The target is an RNA 2',3'-cyclic phosphodiesterase from Gammaproteobacteria.

Target sequence: MKRLFFALWPDEAVRRQCTELAHRLLKAEDRSVNPGNLHVTLVFLGAVGDVLESAMVQAAGEMKKLQPVAIHFDELSFWRKPGIICLTSSNPDDKAMILAEHLSALVSSFGHSIDERSYRPHVTLIRKAKQSVQTEFEPIIWHSNTFCLVESCSAPGGVDYRVIRQWPLLG

Starting nanobody, numbered sequentially along the chain rather than by an antibody scheme: QVQLQESGGGLVQPGGSLRLSCAASGSISSISIMGWYRQAPGKQRELVAAISLGGNATYADSVKGRFTISRDNAKNTVYLQMNSLKPEDTAVYYCTAFDPDRPKLYWGQGTQVTVSS

All structures and effects on binding described here were computed from models of the interface, and none was measured.

The first variant carried F98S in the nanobody's CDR3, where Phe98 lay against the target's Ala59, Leu106 and Phe110. It was a far poorer predicted binder than the starting design and could not be placed reliably on the target. A small, polar serine probably left this hydrophobic patch uncovered.

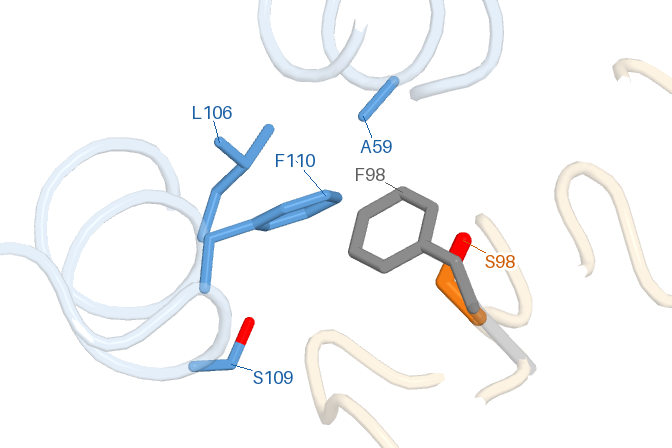
F98S overlaid on the parent pose near target Ala59, Leu106 and Phe110, with the old side chain gray, the new one orange and target residues blue. Each close-up shows one of several predicted models, with close polar atoms joined by dashes; the text follows the consensus of the predictions, so the two can differ.

F98H put an imidazole in place of the same phenyl ring, beside target Ala59, Leu106 and Phe110. Computed binding went down, and the binding geometry was again uncertain. Histidine is flat and aromatic, but its polar nitrogens are likely a poor match for hydrocarbon surroundings.

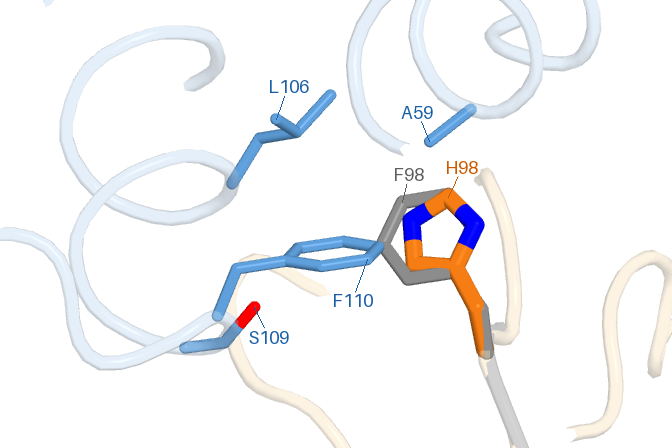
F98H overlaid on the parent pose, with target Ala59, Leu106, Ser109 and Phe110.

In CDR1, Ile33 touched Gln58 and Ala59 on a target helix. The swap I33L improved predicted binding, and this variant became the parent sequence. Leu33 kept Gln58, let go of Ala59 and reached Ala55 and Phe110. Leucine branches one carbon farther from the backbone than isoleucine, which may have let the same nonpolar volume bridge separate helical stretches of the target.

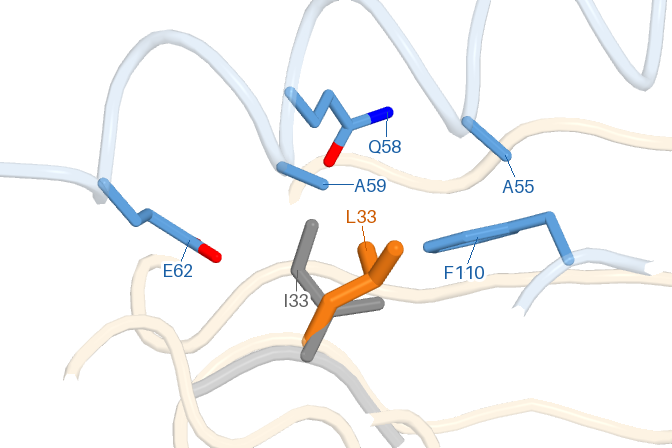
I33L with target Ala55, Gln58, Ala59, Glu62 and Phe110.

Ser52 of CDR2 only grazed the target's Gln58. With S52R, the variant scored far below the parent sequence, and no dependable complex emerged. Although the target's acidic Glu62 was nearby, there may have been too little room for a long, charged side chain.

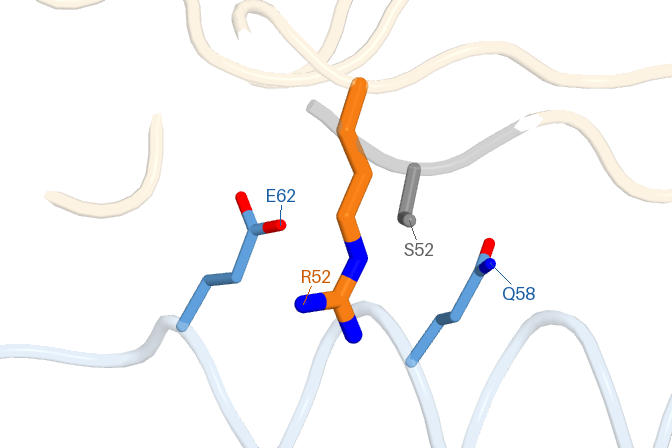
S52R with target Gln58 and Glu62.

F98I exchanged the ring that met target Ala59, Leu106 and Phe110 for a branched aliphatic group. Predicted binding was sharply reduced, and the model did not settle on a trustworthy arrangement. Hydrophobicity alone seemed insufficient here, perhaps because isoleucine is shorter than phenylalanine and bulky close to the backbone.

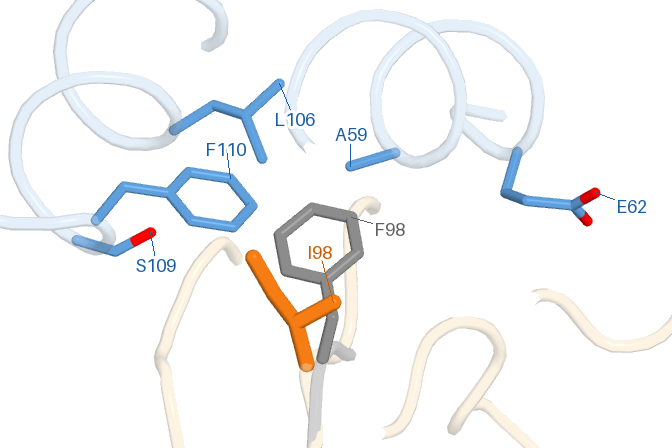
F98I with target Ala59, Glu62, Leu106, Ser109 and Phe110.

The next swap, S32M, replaced a CDR1 serine that rested against the target's Glu62 and formed a hydrogen bond with it. It was predicted to destabilize the complex severely, leaving the nanobody's position in doubt. Methionine lacks the hydroxyl, but its greater length may have mattered more, by crowding a spot where CDR1 came close to the target.

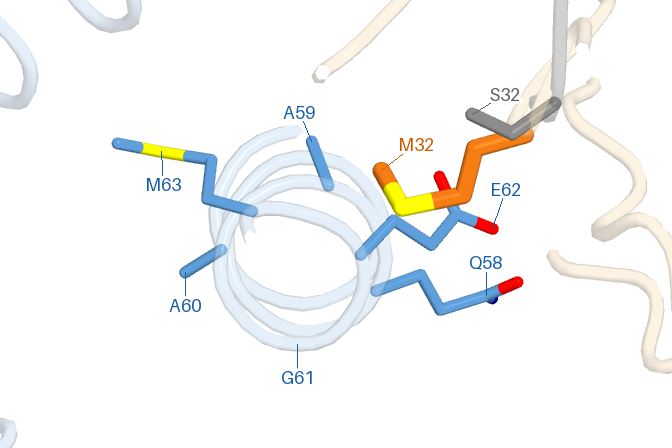
S32M overlaid on the parent pose, with the target stretch from Gln58 to Met63.

Pro100 of CDR3 contacted the target's Glu62 in the parent sequence. P100R gave a better predicted binder and was carried forward alongside I33L. Arg100 lay along both Glu62 and Lys64. In CDR2, Ser52 closed in on Gln58 and Leu53 gained a backbone hydrogen bond to Glu62, while the binder's Leu33, Leu47 and Thr58 lost contact with target Gln58, Leu52 and Val51, respectively. A flexible, positive side chain plausibly suited the acidic Glu62, although the interface shifted too widely to credit any single contact.

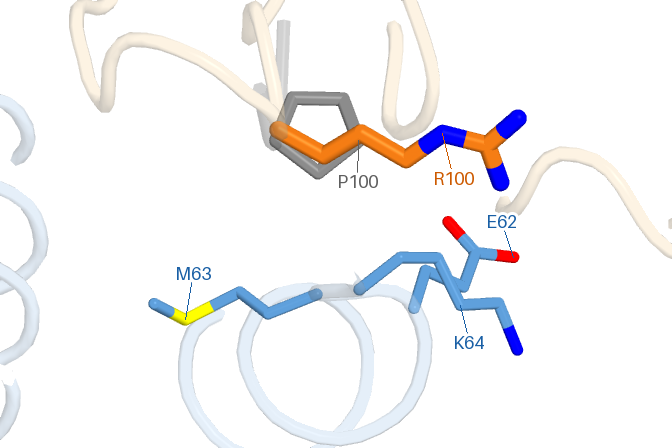
P100R with target Glu62, Met63 and Lys64.

R100L then placed a purely nonpolar residue where the arginine met target Glu62 and Lys64. Computed binding fell steeply, and no convincing bound arrangement was found. Leucine offers neither charge nor side-chain hydrogen bonding, so it probably had little to give this polar region where a target helix runs into a loop.

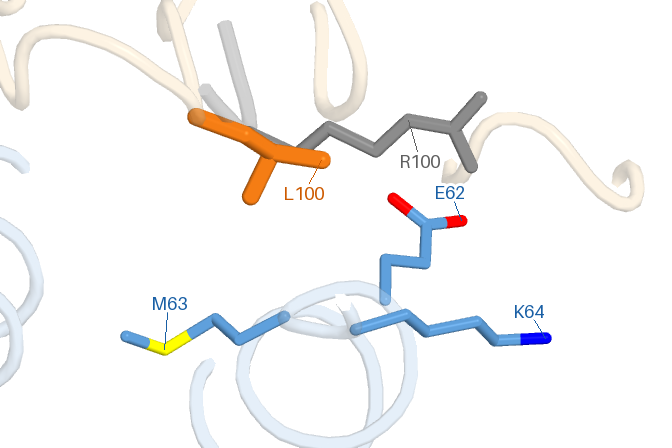
R100L with target Glu62, Met63 and Lys64.

Farther along CDR3, Leu105 sat against the target's Ser109 and Phe110. The L105D variant scored far below the parent sequence and lacked a well-defined placement. Aspartate would have removed nonpolar contact and pressed a charge against a phenyl ring, which is usually costly.

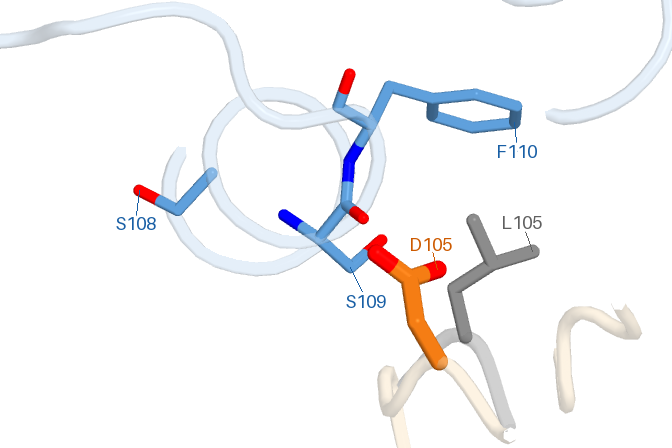
L105D overlaid on the parent pose, with target Ser108, Ser109 and Phe110.

F98L tested leucine at the CDR3 position that touched target Ala59, Leu106 and Phe110. Predicted binding was reduced. Leu98 still met Ala59 and Leu106 but no longer reached Phe110. The loss was milder than with isoleucine in an earlier background, suggesting that leucine mimicked the ring's shape more closely while still filling less of the patch.

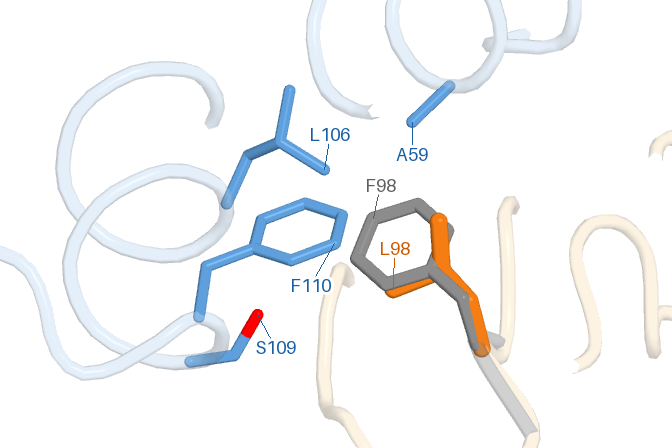
F98L with target Ala59, Leu106, Ser109 and Phe110.

L105F enlarged the binder side chain that lay on target Ser109 and Phe110. The result was a much poorer predicted binder whose orientation on the target was uncertain. Neighboring aromatic rings can pair favorably, but a rigid phenyl group may not have fitted the space that leucine occupied.

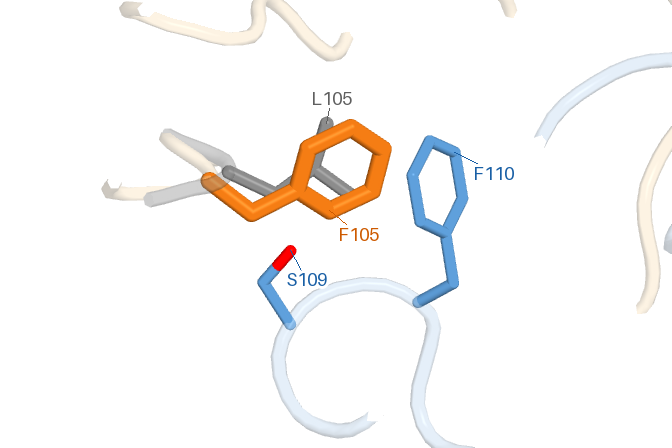
L105F overlaid on the parent pose, with target Ser109 and Phe110.

With R100Y, a tyrosine replaced the arginine that contacted target Glu62 and Lys64. This variant scored well below the parent sequence, a large drop. Tyr100 touched Met63 and Lys64 but not Glu62, and the binder's Phe98 came away from Phe110. Taken with the leucine result, this suggested that position 100 benefited from arginine's charge or flexibility near Glu62 more than from bulk.

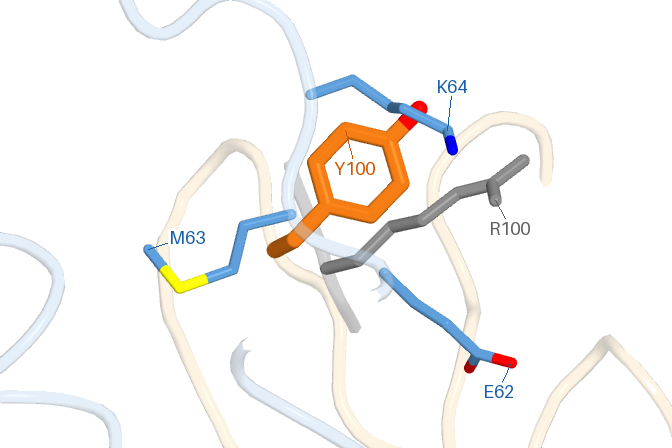
R100Y with target Glu62, Met63 and Lys64.

L105E brought a glutamate to the site where leucine met target Ser109 and Phe110. It was predicted to destabilize the complex strongly, and the model gave no reliable view of the contacts. Being one methylene longer than aspartate apparently did not make a carboxylate acceptable beside Phe110.

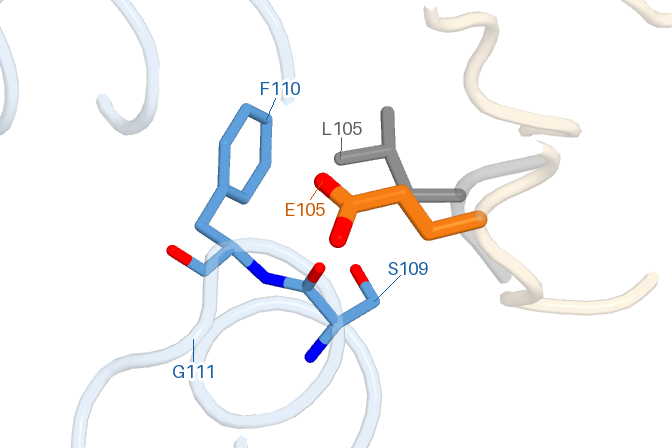
L105E overlaid on the parent pose, with target Ser109, Phe110 and Gly111.

Asp101 of CDR3 lay against the target's Lys65 and formed a salt bridge with it. On the swap D101S, computed binding went down sharply. Ser101 merely brushed Lys64, and the backbone hydrogen bond from binder Leu53 to Glu62 disappeared. Leu33 regained Gln58 and Leu105 made a backbone hydrogen bond to Ser109, but these did not compensate. The likeliest cause was removal of the negative charge facing the target's lysine-bearing loop.

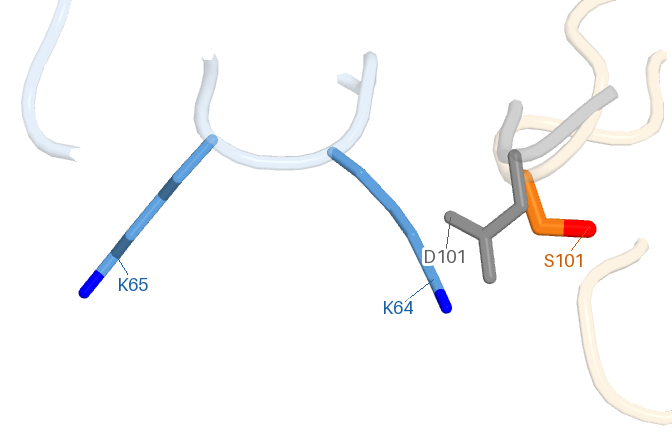
D101S with target Lys64 and Lys65.

K104Y altered a CDR3 lysine that had only glancing contact with the target's Ser109. Predicted binding was greatly reduced. Tyr104 was just as marginal against Ser109, while binder Leu33 gained a backbone hydrogen bond to Glu62 and Leu47 recovered its contact with target Leu52. These contacts did not explain the loss; an effect on the shape of CDR3 was one possibility.

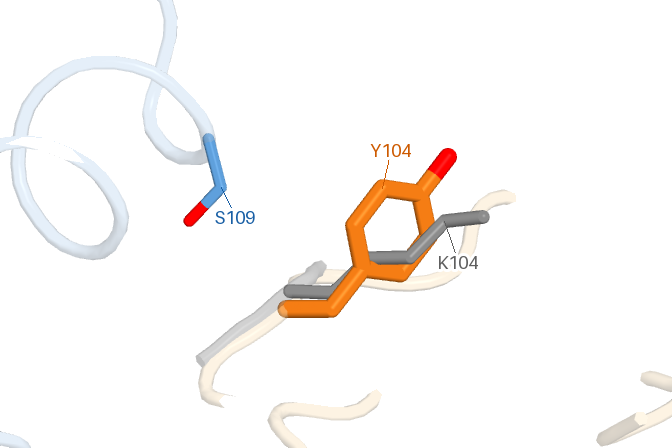
K104Y with target Ser109.

In CDR2, Asn56 was just within reach of the target's Gln58. N56L made the nanobody a poorer predicted binder, even though Leu56 rested more fully against Gln58. Extra contact was not enough, possibly because leucine covered a polar amide without offering it a hydrogen-bonding partner.

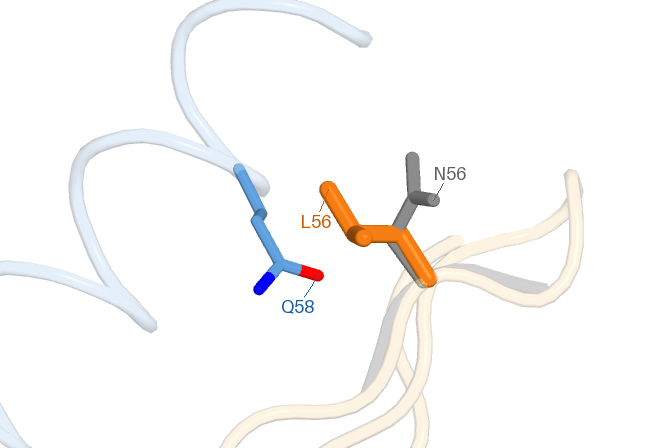
N56L with target Gln58.

S32G removed the side chain of the CDR1 serine, which still lay against the target's Glu62. Computed binding went up, and the swap was kept. Gly32 itself hardly contacted Glu62, but neighboring Leu33 gained a backbone hydrogen bond to it, Phe98 also reached it, and binder Thr58 returned to Val51. In exchange, Phe98 lost Phe110, Pro103 lost Ala105, and Asp101 gave up its salt bridge with Lys65. Since methionine had fared badly here, the glycine probably helped by making room, or lending flexibility, for the CDR1 backbone to approach Glu62.

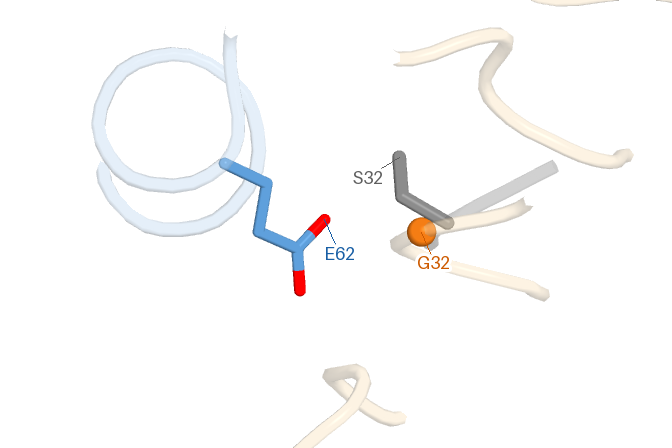
S32G with target Glu62.

This variant, combining S32G, I33L and P100R, was the best overall. It was a far better predicted binder than the starting design, and its interface was modelled with confidence.

Final sequence: QVQLQESGGGLVQPGGSLRLSCAASGSISSIGLMGWYRQAPGKQRELVAAISLGGNATYADSVKGRFTISRDNAKNTVYLQMNSLKPEDTAVYYCTAFDRDRPKLYWGQGTQVTVSS

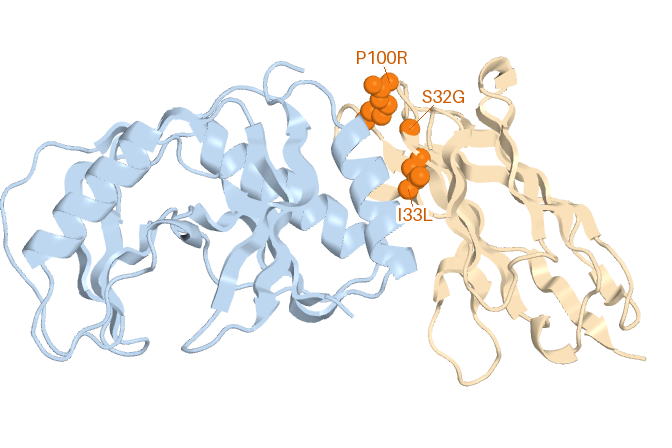
The final complex, with the target pale blue, the nanobody pale orange and the side chains that differ from the start shown as orange spheres.

Taken together, the predictions favored well-fitted nonpolar side chains over the target's helical surface. In the final model, binder Phe98 covered Ala59, Glu62, Met63 and Leu106, Leu33 spanned Ala55 and Phe110, and Leu105 lay on Ser109 and Phe110. Shape appeared to matter as much as hydrophobicity: phenylalanine was preferred at 98, and leucine over isoleucine at 33 and over phenylalanine at 105.

Around the target's Glu62 and the loop after it, the predictions favored polar partners. Glycine at 32 accompanied backbone hydrogen bonds from Leu33 and Leu53 to Glu62. Arg100 hydrogen-bonded to the backbone of Glu62 and made a backbone-to-backbone bond with Lys64, despite the like charge of that lysine. Asp101 ended in a salt bridge with Lys64, suggesting that an acid at this position could serve either loop lysine.

Untested positions completed the modelled interface. The nanobody's framework Tyr37 and Trp107 hydrogen-bonded to the backbone of target Phe110 and Ser109, respectively, Leu47 touched Val51, Thr58 hydrogen-bonded to Ser54, and Pro103 met Met63 and His102.

The predictions disfavored smaller or more polar residues at binder position 98, acids or a phenyl ring at 105, leucine or tyrosine at 100, and loss of the charge at 101. They also argued against adding bulk at 32, 52, 56 or 104, where serine, asparagine or lysine had made only modest contact with the target.